Designing a nanobody against a polymer-forming cytoskeletal protein

The target is a polymer-forming cytoskeletal protein from Gemmatimonadota, or possibly one domain of it: MAIFSNTPREPEANQMRRRTDHTSLSIIAKDLTVTGDLETEGVVKIEGKVKGVIRAKTQALIAPGALVQGDVHTAEAVVGGRVEGNIHATDRVEVQATAEVQGDVFTRRVVVLEGGSVNGSIKMESARDPKAVPKPEPKPVPELGPKG

The starting nanobody, numbered sequentially along its chain, is: EVQLVESGGGLVQPGGSLRLSCAASGVTSSNNLMGWFRQAPGKGREFVATHLRLGDDGRTNYADSVKGRFTISRDNAGNSVYLQMNSLRAEDTAVYYCLFISLSGRDNPDWPNYWGQGTQVTVSS

In silico complex, binder last:
């Protein structure tokens, strides 16, 4: 059985480029500690440690093993690591199985996957929208989501 | 691993339209972020649009400079993302890069990032 991919030569378009085609998004690498505030109009991904406030206009992605000591402001947060502070996400927060949040969560929608933890209050109804933000299911049907 | 195949770039006149496509293969997580970033000549890379998929829920976000002109979408059956670009301007000239971030599964301790090769969009008379 021959295990012969294309060529041992320099790959053309696809294989090798993924390693060098990093990171036009803001990434705080695993062995990096930042003391200070982060601000981006787009996406931030935290793999390391941040001591300060994170403001990501679209998404804040807090990877497993990451530590954020400070508040997070974003539209959507996906948490796989540890946050010691409050999360303000205008649209959605997902707390994955590996995540620990020590602080309050303010959002329209929240999902906590089995194994994830939030030690604080979850406030899902914003002052702008009196309807509760139920689980991430449609709201046009009456009371499909439980009022939170 | 995840591999990305991009297409749809080209030369177009101001006011024209293009549709970019990015197909991801090797995807092992239903939770992922896909999107587009661009790098104009002499400038840094900038965010264009994202589509965040978490379970059955999908959400889009756009840079202010492209709202109302660009639309990001997904193929529900697969892991393809599209960028419909209307009312193109000279300032949209850039190399457009597809981004894929795996957000769960076996990407511990990191959610790995994958980038496409980039596709050139040129808006010129």
């Amino acid at each position: 059985m021959a295990i012969f991919s294309n060529t041992p030569r320099e790959p053309e378009a696809n294989q090798m480029r993924r390693r060098t085609d990093h990171t036009s998004l803001s990434i705080i690498a695993k062995d990096l500690t930042v003391t200070g505030d982060l601000e981006t109009e787009g996406v931030v991904k935290i793999e390391g440690k941040v001591k300060g406030v994170i403001r990501a206009k679209t998404q804040a992605l807090i990877a497993p093993g990451a530590l954020v000591q400070g508040d997070v402001h974003t539209a959507e947060a996906v948490v796989g690591g540890r946050v010691e502070g409050n999360i303000h996400a205008t649209d959605r927060v997902e707390v994955q199985a590996t995540a620990e949040v020590q602080g309050d969560v303010f959002t329209r929608r929240v999902v906590v996957l089995e194994g994830g933890s939030v030690n604080g209050s979850i406030k899902m109804e914003s002052a702008r929208d009196p309807k509760a933000v139920p689980k991430p299911e449609p709201k046009p049907v009456p009371e499909l989501g439980p009022k939170g | 691993e995840v591999q990305l195949v991009e297409s749809g770039g080209g030369l177009v006149q101001p006011g024209g339209s293009l549709r970019l496509s990015c197909a991801a293969s090797g995807v092992t997580s239903s939770n992922n972020l896909m999107g587009w970033f661009r790098q104009a000549p002499g400038k840094g890379r900038e965010f264009v649009a994202t589509h965040l998929r978490l379970g059955d829920d999908g959400r889009t976000n756009y840079a202010d400079s492209v709202k109302g002109r660009f639309t990001i979408s997904r193929d529900n059956a697969g892991n393809s993302v599209y960028l419909q670009m209307n009312s193109l301007r000279a300032e949209d000239t850039a190399v457009y890069y597809c981004l894929f971030i795996s957000l769960s599964g076996r990407d511990n301790p990191d959610w790995p990032n994958y980038w496409g090769q980039g596709t050139q969009v040129t808006v010129s008379s």

Every structure and binding outcome described here is a computed prediction, not a measurement.

The first trial changes two residues in the binder's CDR3 loop, Leu103 to Ser and Pro109 to Trp. Leu103 rests on the target's Leu61 and hydrogen bonds to its Gln96 through the backbone, while Pro109 grazes its Pro64. The modelled interface deteriorates sharply, and the starting design remains the current lead. No reliable pose emerges, so the cause could be the lost hydrophobic side chain, the added bulk, or both.

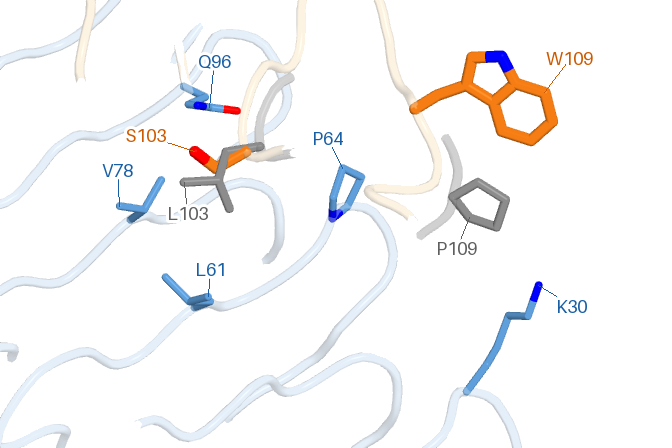
Leu103 to Ser and Pro109 to Trp on the earlier pose, near the target's Leu61, Pro64 and Gln96, with old side chains gray, new ones orange and target residues blue. Only one of the repeated predictions is pictured each time, with dashes for its possible hydrogen bonds; a bond that most other predictions lack is treated as absent in the text.

Trial 2 changes Leu54 to Met in CDR2, where the leucine lies against the target's Val78, Arg92 and Glu94. Predicted affinity is lower. Methionine keeps only Val78, and the binder's Leu33 loses the target's Gln59. A branched leucine probably fills this spot better than a slender, flexible chain.

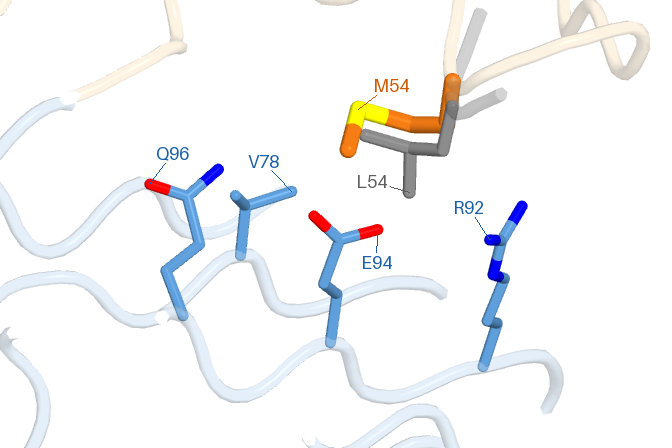
Leu54 to Met, with the target's Val78, Arg92 and Glu94.

Trial 3 combines Ser30 to Asn in CDR1 with Ser104 to Pro, Gly105 to Val and Asn113 to Asp in CDR3. Ser30 and Gly105 have no steady partners, Ser104 brushes the target's Gln96, and Asn113 hydrogen bonds to its Lys45. The modelled interaction gets stronger, making this the current lead. Val105 now nestles against the target's Gln96 and Leu113, and Asp113 forms a salt bridge with Lys45, despite the like charge of the target's Glu47 nearby. Either gain could offset the contacts that the binder's Leu103 loses, but no single substitution can take the credit.

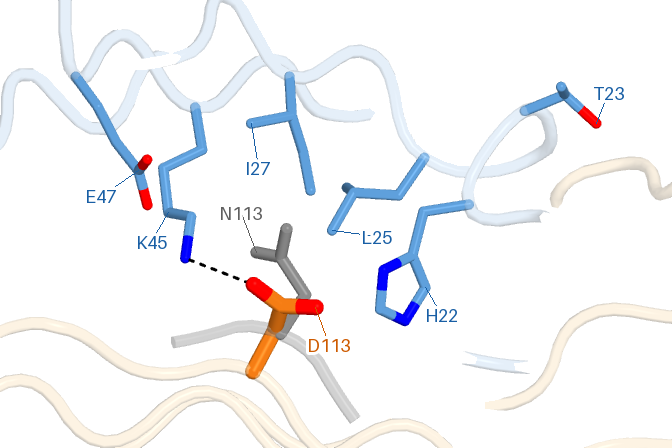
Asn113 to Asp, with the target's Leu25, Lys45 and Glu47.

In trial 4, Pro109 to Ile replaces the CDR3 residue that skims the target's Pro64. Predicted affinity is essentially unchanged, and the current lead stays. Isoleucine makes the same glancing contact, while the binder's Leu99 and Trp115 leave the target's Leu25 at little apparent cost. The proline ring seems dispensable here.

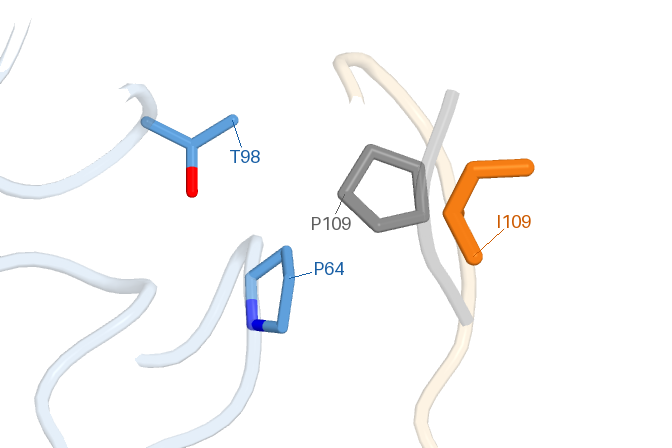
Pro109 to Ile, with the target's Pro64 and Thr98.

Trial 5 pairs Arg53 to Leu in CDR2 with Asp110 to Glu in CDR3. Arg53 has no lasting target contact, and Asp110 forms a salt bridge with the target's Lys30. The modelled interface improves, and both substitutions join the current lead. Glu110 keeps the bridge, Leu53 finds no partner, and the binder's Arg59 shifts toward the target's Arg92 and Arg109. Removing a positive charge from a loop facing these arginines may help, though the contacts offer no clear explanation.

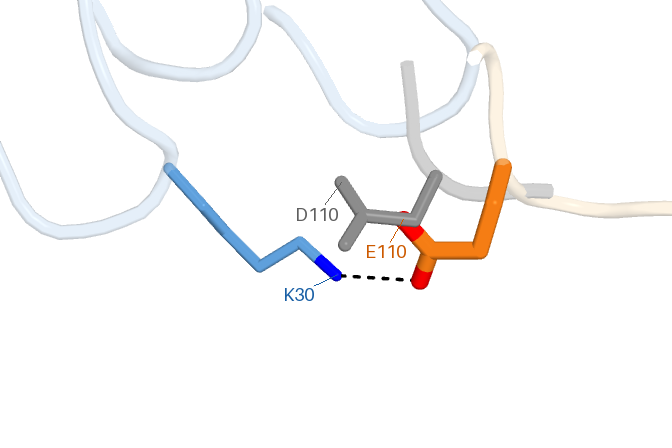
Asp110 to Glu, with the target's Lys30.

Trial 6 makes Arg59 to His just past the CDR2 tip, along with Ile101 to Gly, Leu103 to Phe and Pro109 to Arg in CDR3. Arg59 lies against the target's Arg92 and Arg109, both Ile101 and Leu103 cover its Leu61, and Pro109 is at the edge of its Pro64. Predicted affinity is much lower, so none is kept. The pose shifts, and although Phe103 reaches the target's Leu61, Val78 and Gln96, His59 hardly meets it and the new glycine and arginine have no steady partners. Stripping hydrophobic cover from Leu61 is one plausible cause.

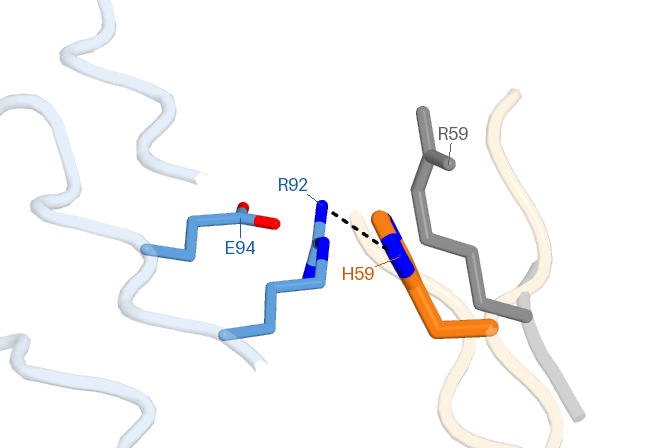
Arg59 to His, with the old binder laid onto the new pose, near the target's Arg92 and Glu94.

Trial 7 spans all three binding loops with Leu33 to Met, Leu54 to Lys, Arg59 to Gly and Asp113 to Trp. Leu33 touches the target's Gln59, Leu54 its Val78, Arg92 and Glu94, Arg59 its Arg92 and Arg109, and Asp113 its Lys45. The modelled interaction gets far weaker, and the variant is dropped. The prediction settles on no dependable pose. Losing the Lys45 salt bridge and putting a lysine beside Arg92 are both suspects.

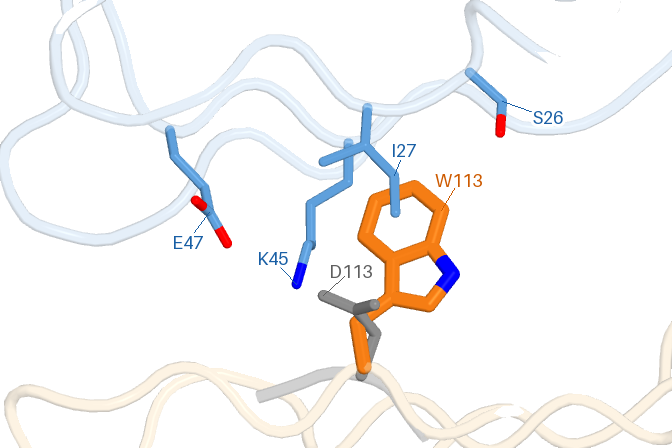
Asp113 to Trp on the earlier pose, near the target's Lys45 and Glu47.

Trial 8 tests Thr50 to Ile in CDR2, where threonine hydrogen bonds to the target's Gln59. The result is a large deterioration in the modelled interface. Isoleucine presses against the target's Val43 and Gln59 but has no hydroxyl to offer, and the binder's Leu52 and Arg59 lose their hold on the target's Arg92. The site appears to suit a small polar side chain, which extra hydrophobic contact does not replace.

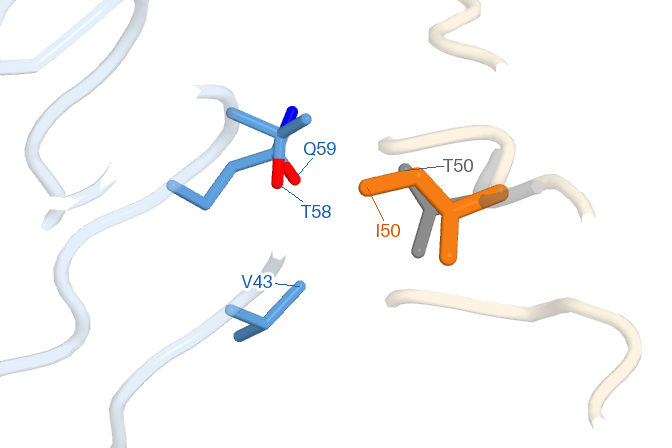
Thr50 to Ile, with the target's Val43, Thr58 and Gln59.

Trial 9 brings Leu54 to Tyr and Arg59 to Leu. Both original residues touch the target's Arg92, with Leu54 also on its Val78 and Glu94, and Arg59 on its Arg109. Predicted affinity comes out lower. Tyr54 hydrogen bonds to the target's Arg109 but gives up Val78 and Glu94, while Leu59 sits on Glu76 and Arg92. The binder's Asp57 also loses its salt bridge to Arg92. These losses seem to outweigh any relief from removing a like charge.

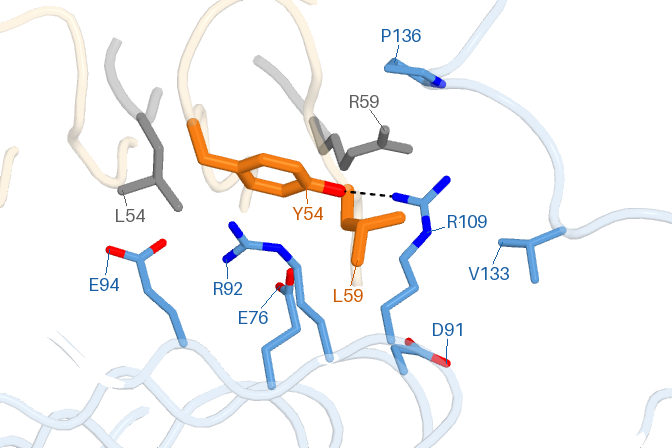
Leu54 to Tyr and Arg59 to Leu, with the target's Glu76, Arg92, Glu94 and Arg109.

Trial 10 introduces Thr50 to Gln, Ile101 to Trp, Leu103 to Thr and Asp113 to Tyr. These positions supply the hydrogen bond to the target's Gln59, the cover over its Leu61 and the salt bridge to its Lys45. The modelled interaction weakens greatly, and the current lead stands. With no trustworthy pose and several anchors altered together, the loss cannot be assigned to any one of them.

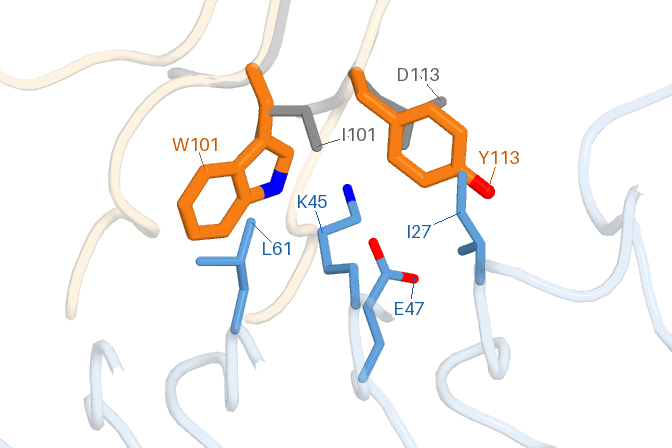
Ile101 to Trp and Asp113 to Tyr on the earlier pose, near the target's Lys45, Glu47 and Leu61.

Trial 11 changes Pro104 to Phe, at a CDR3 position that only brushes the target's Gln96. The modelled interface is about as good as before, and the proline stays. Phenylalanine finds no steady partner. The binder's Leu103 regains its backbone hydrogen bond to Gln96, while its Asn31 loses one to the target's Glu94. This side chain probably points away from the interface.

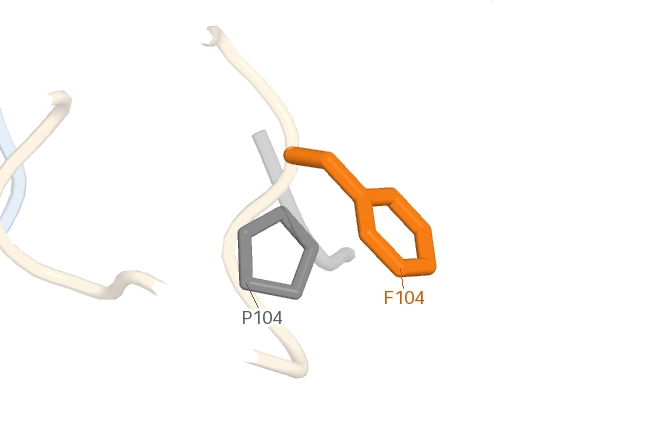
Pro104 to Phe, with no target residue close enough to be drawn.

Trial 12 combines Leu52 to Pro, Leu54 to Phe and Asp57 to Ser in CDR2 with Pro104 to Gly. Leu52 rests on the target's Glu76 and bonds through its backbone to Arg92, Leu54 meets Val78, Arg92 and Glu94, Asp57 pairs with Arg92 and Arg109, and Pro104 grazes Gln96. Predicted affinity falls. In the shifted pose, Pro52 scarcely reaches Glu76, Phe54 misses Val78, and Ser57 and Gly104 touch nothing consistently. Losing the acid that balances the target's arginines likely contributes.

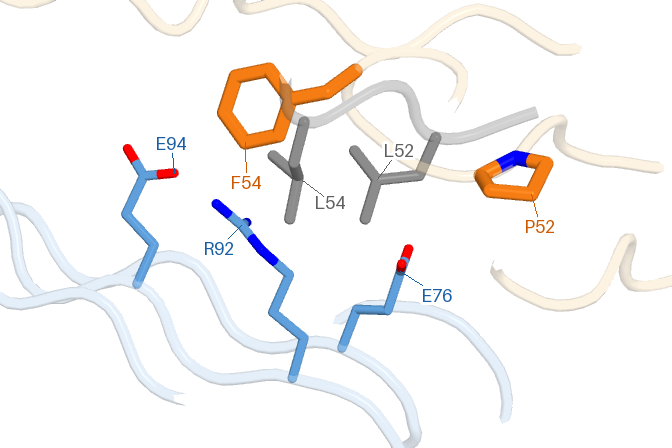
Leu52 to Pro and Leu54 to Phe, with the old binder laid onto the new pose, near the target's Glu76, Arg92 and Glu94.

In trial 13, Leu33 to His and Leu52 to Ile replace the residues lying on the target's Gln59 and Glu76, respectively. The modelled interface deteriorates badly, and neither is kept. No convincing pose is found. Histidine adds polarity and isoleucine branches closer to the backbone, and either might spoil a close fit.

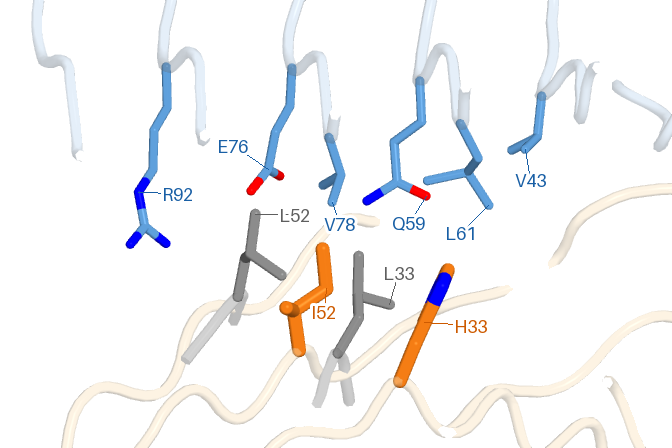
Leu33 to His and Leu52 to Ile, with the target's Val43, Gln59, Glu76 and Val78.

Trial 14 makes Leu52 to Tyr alone, again at the position that touches the target's Glu76 and Arg92. Predicted affinity drops steeply. Tyrosine reaches the target's Val78 and hydrogen bonds to Glu94, but the pose moves and the binder's Leu54 loses Val78, Arg92 and Glu94. The larger ring appears to take over its neighbour's place while abandoning its own.

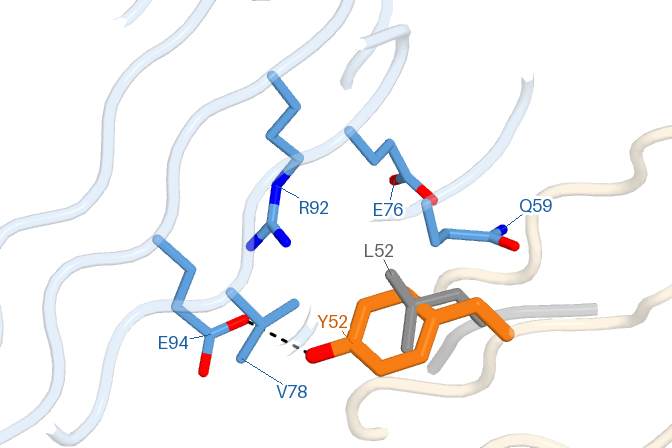
Leu52 to Tyr, with the target's Glu76, Val78, Arg92 and Glu94.

Trial 15 applies Leu54 to Gln and Asp57 to Tyr. Leu54 lies across the target's Val78, Arg92 and Glu94, and Asp57 forms salt bridges with its Arg92 and Arg109. The modelled interaction gets weaker, leaving the current lead in place. Gln54 hydrogen bonds to Arg92 and Glu94, while Tyr57 bonds to the target's Glu76 and leans on Arg92. These new bonds apparently do not repay the loss of the salt bridges and the Val78 contact.

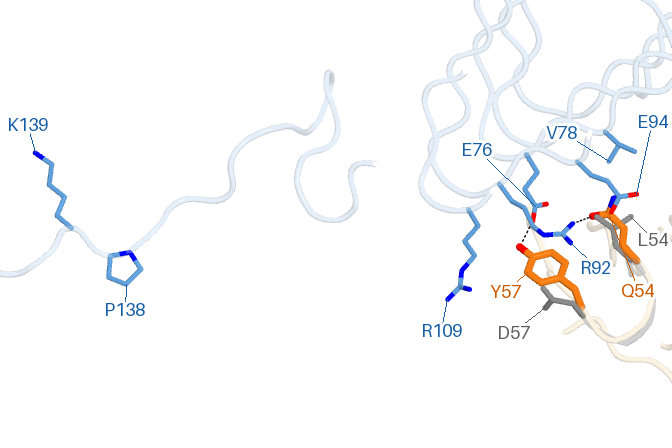
Leu54 to Gln and Asp57 to Tyr, with the target's Glu76, Val78, Arg92, Glu94 and Arg109.

Trial 16 makes Leu33 to Glu and Pro104 to Glu, where the old residues rest on the target's Gln59 and skim its Gln96, respectively. Predicted affinity is far lower. Glu33 hydrogen bonds to Gln59 and Glu104 has no steady partner, while the pose shifts and the binder's Thr50 loses its own bond to Gln59. A charge at position 33, near the target's hydrophobic Val43 and Leu61, is the likelier cause, though it is not tested alone.

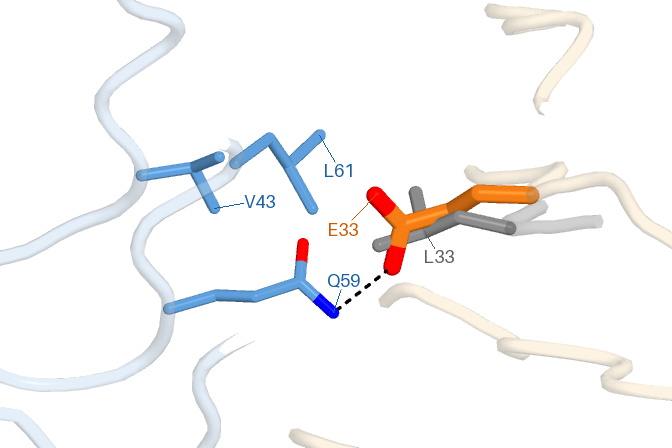
Leu33 to Glu, with the target's Val43, Gln59 and Leu61.

Trial 17 changes Arg106 to Gly in CDR3, where the arginine makes no steady target contact. The modelled interface improves, and this becomes the current lead. Glycine only grazes the target's Thr98, but the pose adjusts and the binder's Leu103 recovers its backbone hydrogen bond to the target's Gln96. A smaller, more flexible residue may let the loop settle closer.

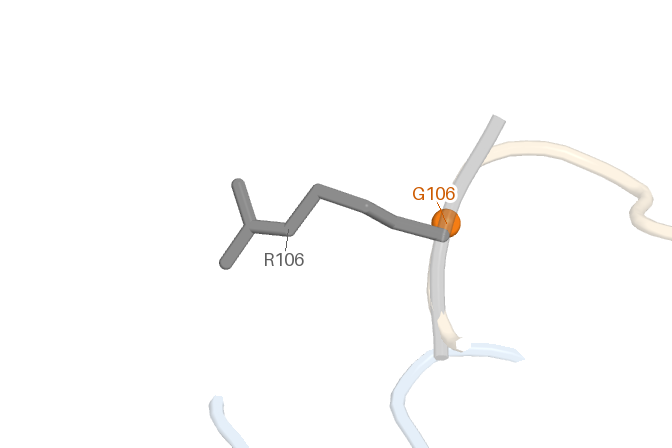
Arg106 to Gly, with no target residue close enough to be drawn.

This design is the best overall, with a confidently modelled interface and much higher predicted affinity than the start. It carries Ser30 to Asn, Arg53 to Leu, Ser104 to Pro, Gly105 to Val, Arg106 to Gly, Asp110 to Glu and Asn113 to Asp.

Its sequence is: EVQLVESGGGLVQPGGSLRLSCAASGVTSNNNLMGWFRQAPGKGREFVATHLLLGDDGRTNYADSVKGRFTISRDNAGNSVYLQMNSLRAEDTAVYYCLFISLPVGDNPEWPDYWGQGTQVTVSS

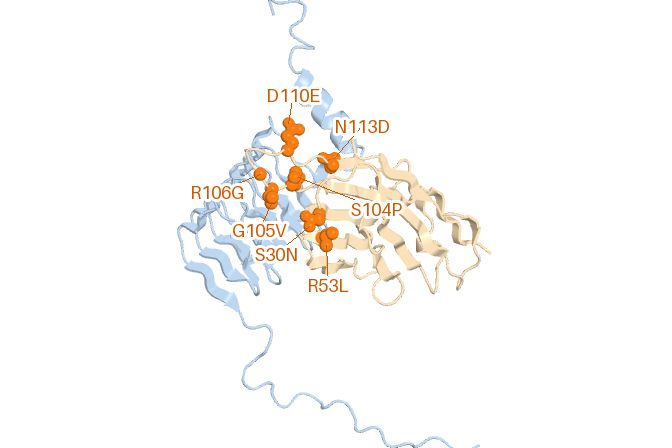
The final complex, with the target pale blue, the binder pale orange and side chains that differ from the start as orange spheres.

The predictions favor a binder that covers the target's strands with compact aliphatic side chains: Leu33 on Val43 and Gln59, Leu52 on Glu76, Leu54 on Val78, Arg92 and Glu94, and Ile101 and Leu103 on Leu61. Val105 extends this cover to the target's Gln96 and Leu113. The binder's Trp111, never varied, spreads over the target's Leu61 to Pro64, Val78, Gly80 and Gln96, while framework residues Phe47, Asn61 and Asp64 hold the area around its Lys57 and Thr58.

The favored polar partners are a small hydroxyl at binder position 50 for the target's Gln59, an acid at 57 for its Arg92 and Arg109, and an acid at 113 for its Lys45, although the acids are only ever changed alongside other residues. Binder positions 104 and 109 tolerate some variation, and glycine is preferred to arginine at 106. The predictions argue against bulk at 52, a hydrophobic replacement at 50, and trading the leucines at 33 and 54 for polar or aromatic residues, even when those make new hydrogen bonds.